Client: The site is mostly helix, lined with small nonpolar side chains but interrupted by threonine, serine and lysine, with acidic residues on a nearby loop. How does a nanobody cover the greasy patches without stranding the polar groups? The target is a eukaryotic glutaredoxin domain-containing protein.
Target: MGITASRSSGPRATMALSKAQAIVDANPVAIFSKTYCPYCTRVKKLFSQLGAKAKVVELDTEEDGDEIQNALAQMTGQRTVPNVFIGGKSIGGSDSTSALHSQGKLVPQLQAVKAL
Starting nanobody: QVQLVESGGGSVQAGGSLRLSCAASGKDFKIIVMGWFRQAPGKEREGVAALDGKTGSPYYADSVKGRFTVSLDNAKNTVYLQMNSLKPEDTALYYCAALAIRRRTRNYLDVNIYWGQGTQVTVSA

Modelled complex:
Amino acid sequence: MGITASRSSGPRATMALSKAQAIVDANPVAIFSKTYCPYCTRVKKLFSQLGAKAKVVELDTEEDGDEIQNALAQMTGQRTVPNVFIGGKSIGGSDSTSALHSQGKLVPQLQAVKAL
Amino acid sequence: QVQLVESGGGSVQAGGSLRLSCAASGKDFKIIVMGWFRQAPGKEREGVAALDGKTGSPYYADSVKGRFTVSLDNAKNTVYLQMNSLKPEDTALYYCAALAIRRRTRNYLDVNIYWGQGTQVTVSA
């Protein structure tokens, strides 16, 4: 019966969860990032080099960045950045994205959501 | 633009009640969540109540549970905050907030939180 800190969250957390979900739903590609993160920089560069349109959210510059990051962990099980979504679906971080690309699977996914 | 206009603030004695209103207006927007935040002098802004427009589920800060009730009139894009059993600690500037999706261009959706200018609530001991 203990208090589980599941999704039970105050109004601030509710707003952030809904915002994160709305961002991933409204954009063919969404990348949650921090400006100082080398793995984030590599992922952003990959998408740029492919010519893919991506919505980048720099959590370290957002007033609600910590709450959004908590929401992403709740949505996906991944707290770390980069946190990449294609077509509203989590594909993971830098390693997962790079793996999809090396397997020839990243570009087709981007084309399917019209990000390319 | 999405515009938020709060009303209903004022002064009341401890134990009293107030009802805040916040109307959202603008073109080409859809509200996802509406809520109330407050900021007392010298303190950080904190969430008070929020209502998920999709599920209808309310969320409250622990400090106001059982005393405050948030509700939404979808037809008017208006959120309300019924505040009962008010305490001096509830004294703050109360802000309405709305998470909204807005069409900026034919091909671009914008997801942002919009804020009202605030309405003062003062609770005397």
């Amino acid at each position: 019966m203990g208090i589980t800190a599941s999704r039970s969250s105050g109004p601030r957390a509710t707003m952030a969860l809904s915002k994160a979900q709305a961002i991933v739903d409204a954009n063919p590609v969404a990348i949650f990032s921090k400006t100082y993160c080398p793995y984030c920089t590599r992922v952003k560069k990959l998408f740029s080099q492919l010519g893919a349109k991506a919505k980048v959210v720099e959590l370290d510059t957002e007033e609600d960045g910590d709450e959004i990051q908590n929401a992403l962990a709740q949505m996906t099980g991944q707290r770390t950045v980069p946190n990449v979504f294609i077509g509203g679906k989590s594909i993971g971080g830098s390693d997962s994205t790079s793996a999809l690309h090396s397997q020839g699977k990243l570009v087709p996914q981007l084309q399917a959501v019209k990000a390319l | 633009q999405v515009q938020l206009v709060e009303s209903g603030g004022g002064s009341v004695q401890a134990g009293g009640s107030l009802r805040l209103s916040c109307a959202a207006s603008g073109k080409d927007f859809k509200i996802i969540v509406m809520g109330w935040f407050r900021q007392a002098p010298g303190k950080e802004r904190e969430g008070v109540a929020a209502l998920d427009g999709k599920t209808g589920s309310p969320y409250y800060a622990d400090s106001v549970k059982g005393r405050f009730t948030v509700s939404l009139d979808n037809a008017k894009n208006t959120v309300y905050l019924q505040m009962n059993s008010l305490k001096p600690e509830d004294t703050a500037l109360y802000y309405c907030a709305a998470l909204a999706i807005r069409r900026r261009t034919r091909n671009y959706l914008d997801v942002n939180i919009y804020w009202g200018q605030g309405t003062q609530v003062t609770v005397s001991a």

Consultant: Start with the modelled contacts, numbering each chain sequentially as shown. In the binder, CDR3 does much of the work: L99 lies on target S18 and K19, L109 on A26, V111 on A22 and I23, and I113 on M15 and K19. V33 in CDR1 and framework F37 cover M15, F37 also reaching R12. In CDR2, A50 meets P11 and Y59 meets G10 and T14. Everything here, structures and binding outcomes alike, is computed rather than measured, and may be wrong. "The parent" means the best design so far.

Client: Take three CDR3 substitutions, L99→M + L109→I + V111→I. Harmful or helpful?

Consultant: Harmful, apparently: predicted binding is far worse, so the parent stays. L99, L109 and V111 cover S18, K19, A22, I23 and A26, but the model finds no reliable placement for the mutant. All three replacements remain nonpolar, so greasiness alone seems not to be enough; shape may matter.

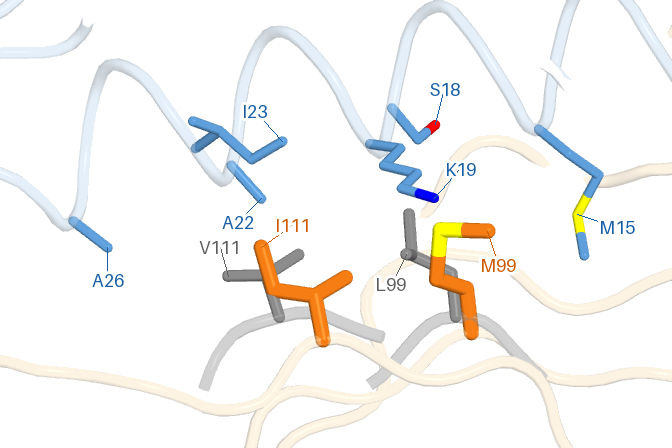
V111→I and L99→M near target M15, S18, K19, A22, I23 and A26, with old side chains gray, new ones orange and target residues blue. Here and below, any dashes link polar atoms that lie close in one sampled model; the text counts only contacts that most of the models share.

Client: Next, G35→T in CDR1 + Y59→N in CDR2 + L99→A + L109→G in CDR3. Is this mutant worse at binding than the parent?

Consultant: No, it is predicted to be equivalent, and the parent is kept. A99 gives up S18 and K19 for a faint touch on M15, and G109 swaps the A26 contact for a backbone hydrogen bond to N27. N59 still covers G10 and T14. T35 now rests on M15, while unchanged I32 and V33 gain contacts around S18 and A22. Those gains may offset the losses.

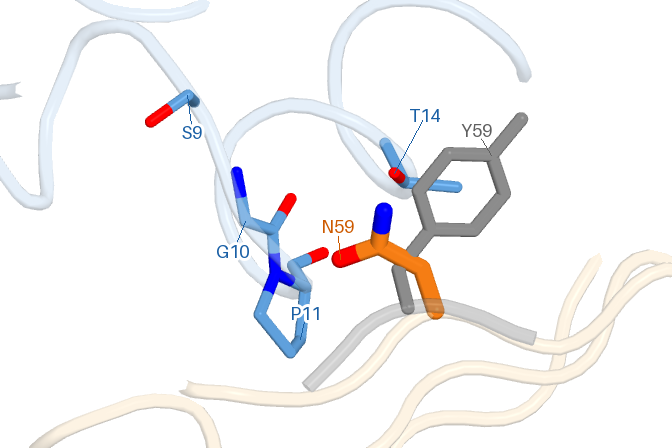
Y59→N beside target S9, G10, P11 and T14.

Client: I32→L + M34→F in CDR1, with R106→D in CDR3. Affinity-enhancing or affinity-reducing?

Consultant: Expected to be enhancing, so this mutant becomes the parent. The contacts don't say why: L32 keeps only a light touch on A22, losing the one on S18, and neither position 34 nor position 106 has a steady target contact before or after. Any benefit may be indirect, and the three substitutions can't be separated.

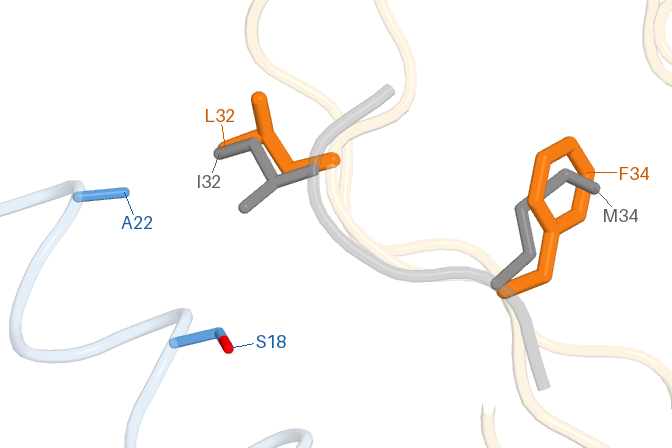
I32→L and M34→F near target S18 and A22.

Client: On that parent, A50→D in CDR2 + L99→F + L109→I + I113→L in CDR3. Does this hurt binding?

Consultant: Yes, it is predicted to hurt binding badly, and the parent stands. A50 sits on P11 and T14, L99 on M15, S18 and K19, L109 on A26, and I113 on M15 and K19. No dependable pose survives the change. Putting a charge where small, neutral A50 meets P11 is a plausible contributor, but four substitutions moved together.

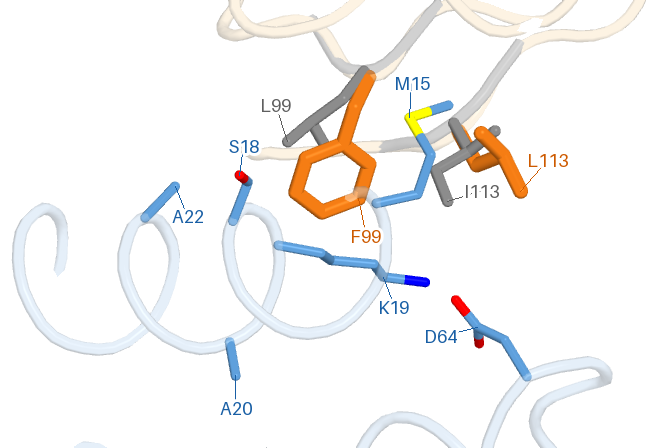
L99→F and I113→L, laid onto the earlier design's pose, near target M15, S18, K19, A20, A22 and D64.

Client: L32→F in CDR1 + A50→L in CDR2 + I113→V in CDR3. Tighter or looser?

Consultant: Much looser, by prediction; the parent is unchanged. F32 adds M1 to A22, and L50 adds M15 to P11 and T14, yet V113 loses K19. The whole pose shifts: V33 and D52 pick up I3, while F37 drops M15 and the backbone of R45 loses its hydrogen bond to R12. The larger side chains at 32 and 50 may be forcing that shift.

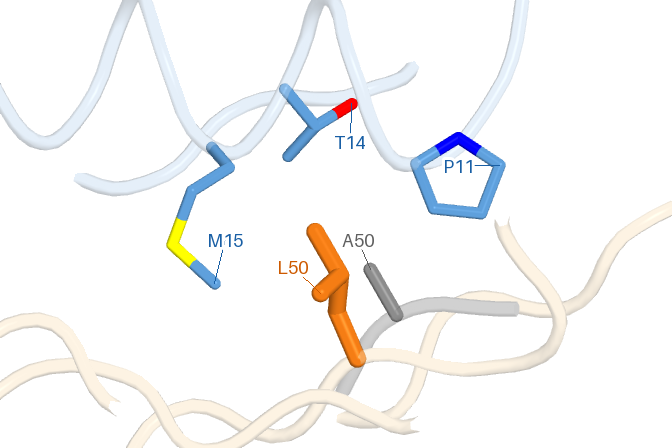
A50→L against target P11, T14 and M15.

Client: A50→E + Y59→D in CDR2, plus I101→V in CDR3. Harmful or helpful?

Consultant: Harmful, apparently, with a large predicted loss, so the parent remains. E50 keeps T14 but loses P11. D59 leaves T14 for a faint touch on G2 and I3, and V101 loses a slight contact with A26. R45's backbone hydrogen bond to R12 goes too. Two acids replacing a small nonpolar residue and an aromatic one probably suit this surface poorly.

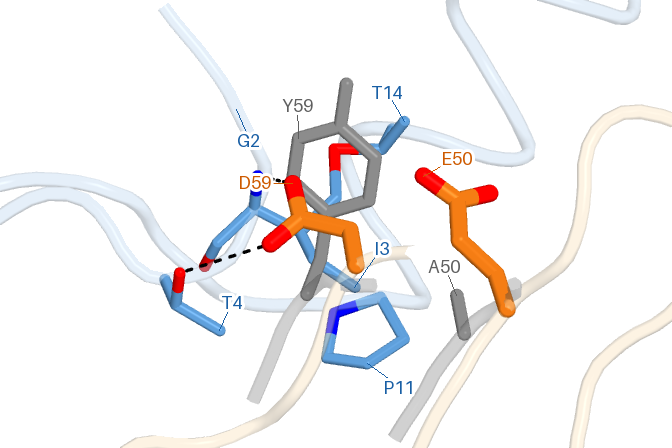
A50→E and Y59→D near target G2, I3, T4, P11 and T14.

Client: D52→E in CDR2 + I101→V + Y108→A in CDR3. Is this mutant worse than the parent?

Consultant: No, it is predicted to be better, and it becomes the parent. E52 reaches T14 lightly where D52 made no steady contact. V101 and A108 give up only marginal touches, on A26 and K53. Trimming side chains that contribute little may cost little, though the contacts don't fully explain a gain. I101→V also featured in the previous mutant, so it is unlikely to be what sank that one.

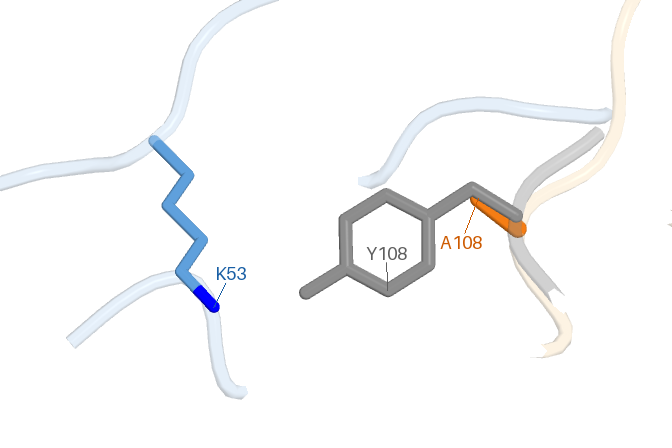
Y108→A near target K53.

Client: Y59→P in CDR2 + L99→H + L109→E in CDR3. Enhancing or reducing?

Consultant: Expected to be strongly reducing; the parent holds. Y59 covers T14, L99 covers S18 and K19, and L109 covers A26, but the mutant has no trustworthy placement from which to read new contacts. A likely factor is the charge of E109 facing nonpolar A26, though the other two substitutions could matter as much.

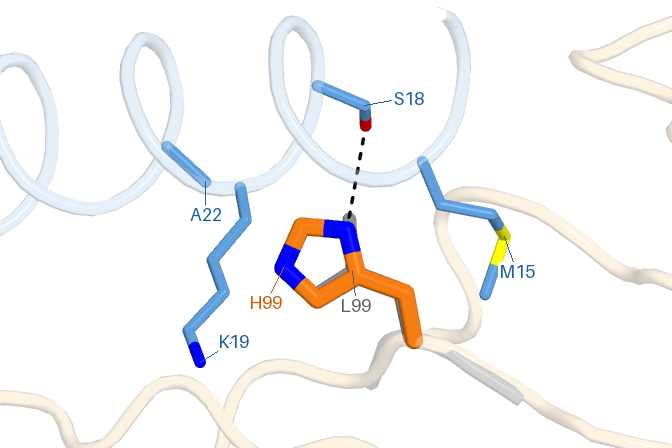
L99→H near target M15, S18, K19 and A22.

Client: Y59→T in CDR2 + L99→P + I113→L in CDR3. Does that hurt binding?

Consultant: Yes, it is predicted to hurt, though less drastically than several others, and the parent stays. T59 covers G10 and P11 and hydrogen-bonds to T14. P99 trades S18 for M15 while keeping K19. L32 gains S18 and A50 gains T14. Against that, L113 only grazes M15, K19 and D64, where I113 sat firmly on the first two. That weakened grip may outweigh the gains.

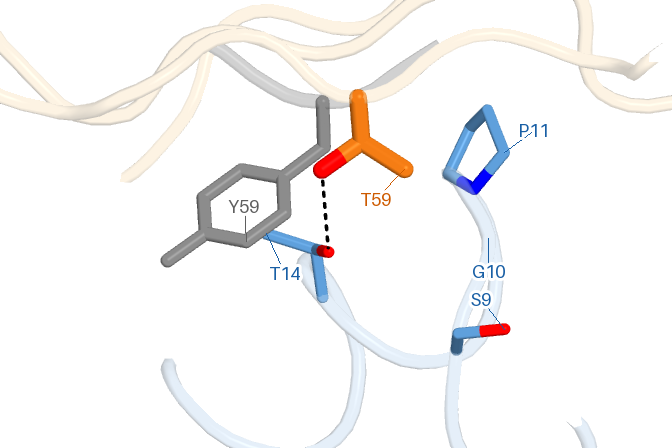
Y59→T beside target S9, G10, P11 and T14.

Client: F34→L in CDR1 + Y59→M in CDR2 + V111→T + I113→A in CDR3. Tighter or looser?

Consultant: Far looser, as predicted, and the parent is retained. F34 only brushes M15, but Y59 covers T14, V111 covers A22 and I23, and I113 covers M15 and K19. The mutant cannot be placed with confidence. T111 is more polar and A113 smaller, so both probably offer less nonpolar cover.

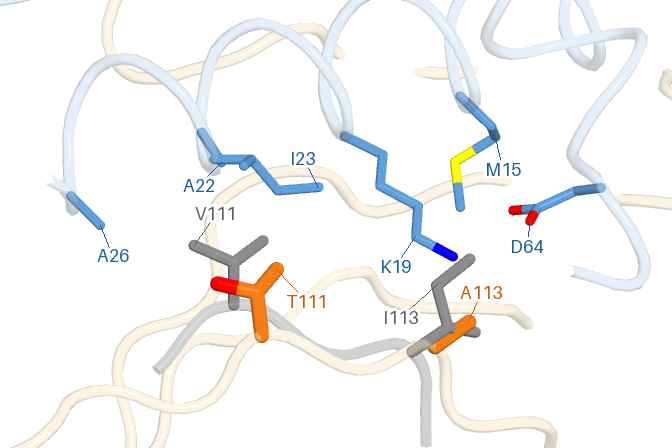
V111→T and I113→A near target M15, K19, A22, I23, A26 and D64.

Client: E52→G in CDR2 + L99→F + L109→M + V111→A in CDR3. Harmful or helpful?

Consultant: Harmful, apparently, and predicted to be severely so; the parent stays. E52 has only a light touch on T14 to lose, whereas L99, L109 and V111 together span S18 to A26. The model gives no settled pose. A111 is smaller than valine and may leave A22 and I23 less well covered, but the effect can't be assigned to one substitution.

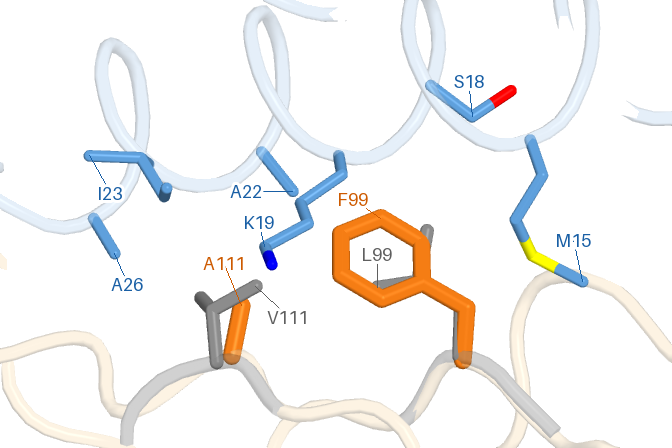
L99→F and V111→A, laid onto the earlier design's pose, near target M15, S18, K19, A22, I23 and A26.

Client: L32→I + V33→W in CDR1, with Y59→F in CDR2. Is it worse than the parent?

Consultant: Yes, it is predicted to be far worse, so nothing carries forward. L32 touches A22 lightly, V33 sits on M15 and Y59 on T14; the mutant's own arrangement is unresolved. The great bulk of W33 is the likeliest problem, although F59 also removes a polar hydroxyl beside T14.

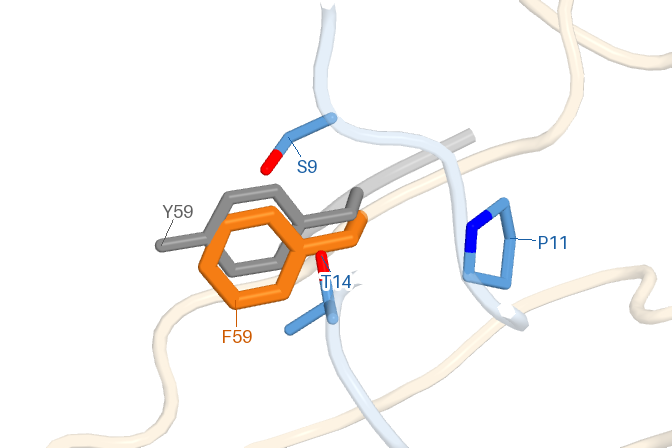
Y59→F near target S9, P11 and T14.

Client: Y59→F again, now with L99→H + V111→I in CDR3. Enhancing or reducing?

Consultant: Expected to be strongly reducing, and the parent is kept. The contacts at stake are Y59 on T14, L99 on S18 and K19, and V111 on A22 and I23. Again no believable pose emerges. H99 is more polar than leucine, which may weaken the nonpolar part of that contact, but the three changes remain entangled.

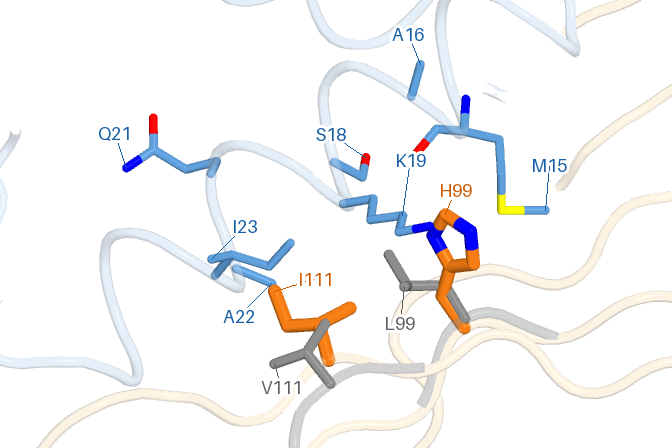
L99→H and V111→I, laid onto the earlier design's pose, near target M15, A16, S18, K19, Q21, A22 and I23.

Client: V33→L in CDR1 + L109→I + I113→M in CDR3. Does this hurt binding?

Consultant: Yes, the predicted harm is large; the parent survives. Yet L33 still covers M15, I109 still covers A26, and R45 gains a salt bridge with target E63. The visible loss is K19, which M113 no longer reaches while holding M15. That seems small for so large a drop, so the contacts explain it only partly.

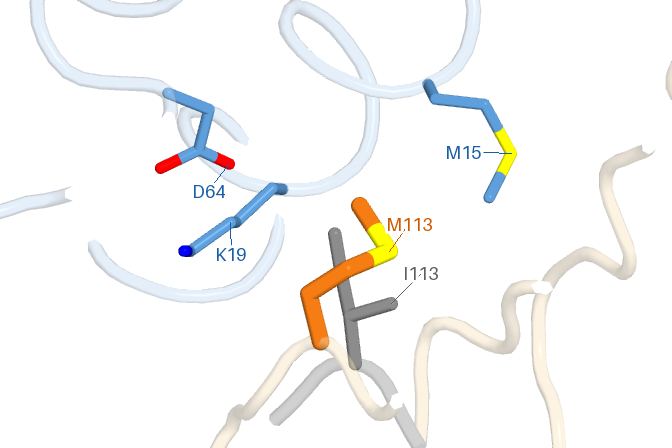
I113→M near target M15, K19 and D64.

Client: D28→N in CDR1 + G53→T in CDR2 + R102→V + T105→P in CDR3. Tighter or looser?

Consultant: Tighter, by prediction, and this mutant becomes the parent. None of the four positions has a steady target contact before or after. What changes is elsewhere: framework R45 forms a salt bridge with E63, a sensible pairing of opposite charges. It may help, but the previous mutant had it too and still fared badly, so it cannot be sufficient.

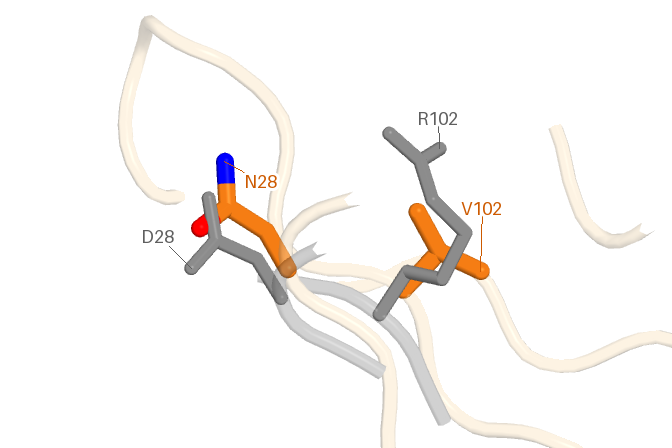
D28→N and R102→V, with no target residue close enough to be drawn.

Client: E52→H in CDR2 + L109→I + V111→E in CDR3. Harmful or helpful?

Consultant: Harmful, apparently, with far weaker binding predicted, so the parent stands. On paper E111 gains plenty: it keeps A22 and I23, adds A26, hydrogen-bonds to N27 and forms a salt bridge with K55. H52 sits on T14, and R45's backbone bonds to R12. I109, however, only grazes A26 and K55. Placing a charge against nonpolar A22 and I23 may cost more than the new polar contacts return.

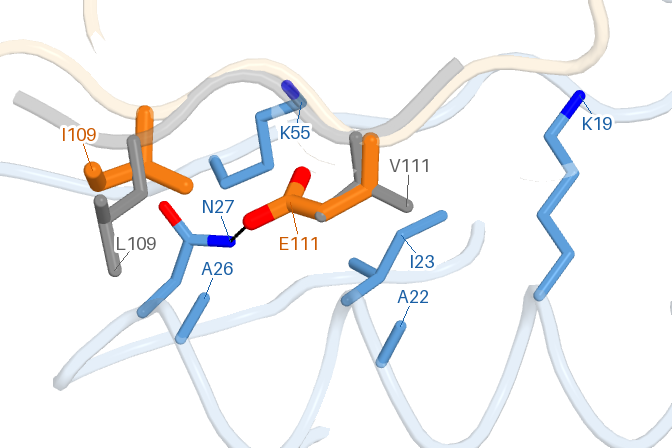
V111→E and L109→I near target K19, A22, I23, A26, N27 and K55.

Client: V33→M + F34→Y in CDR1, with V111→L in CDR3. Is this mutant worse than the parent?

Consultant: Yes, it is predicted to be far worse, and the parent is unchanged. M33 spreads over T14, M15 and S18, and Y34 still brushes M15. But L111 moves onto K19 and A22, losing I23, and the R45 salt bridge with E63 disappears. The larger side chains at 33 and 111 may disturb the fit.

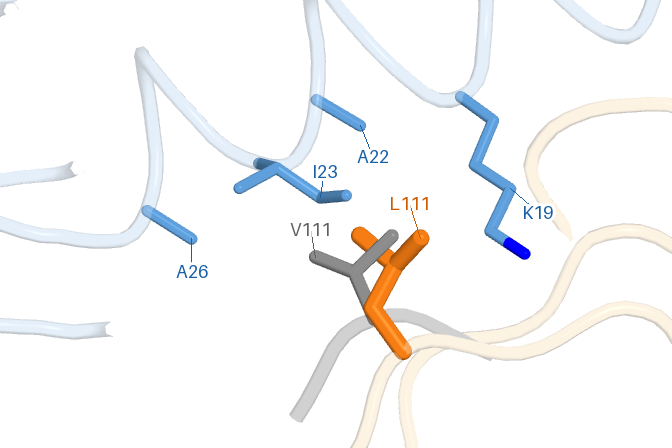
V111→L near target K19, A22, I23 and A26.

Client: Which design comes out best overall, then?

Consultant: The parent carrying D28→N, G53→T, R102→V and T105→P on top of the two earlier gains. It is predicted to bind far better than the starting nanobody.
Best design: QVQLVESGGGSVQAGGSLRLSCAASGKNFKILVFGWFRQAPGKEREGVAALETKTGSPYYADSVKGRFTVSLDNAKNTVYLQMNSLKPEDTALYYCAALAVVRRPDNALDVNIYWGQGTQVTVSA

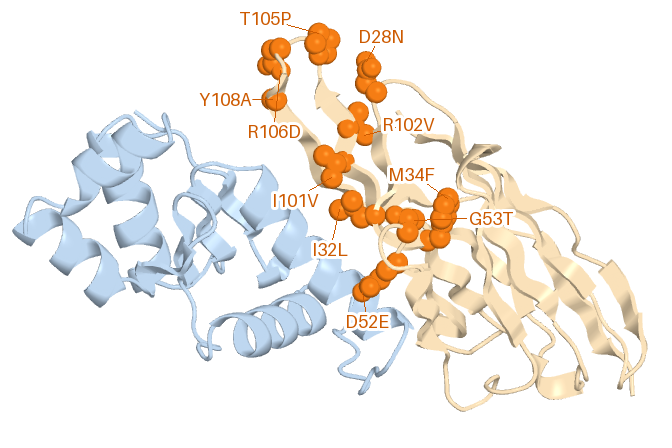
The whole final complex, target pale blue and binder pale orange, with side chains that differ from the start as orange spheres.

Client: What does this target want from a binder?

Consultant: The predictions favor a close nonpolar fit along the helix. In CDR3, that means leucine at 99 for S18 and K19, leucine at 109 for A26, valine at 111 for A22 and I23, and isoleucine at 113 for M15 and K19. V33 and F37 cover M15, small A50 meets P11, and Y59 covers T14. R45 can pair with E63.

Avoid acids at 50, 109 and 111, and be wary of extra bulk at 33 and 50. Even conservative swaps at 109, 111 and 113 appear only in mutants predicted to be worse. Those lessons stay tentative, because the substitutions always came in groups, and alanine at 99, glycine at 109 and asparagine at 59 were tolerated together when other contacts appeared. The predicted gains all came from substitutions at positions with little or no direct contact, which makes the periphery the safer place to vary while the core stays put.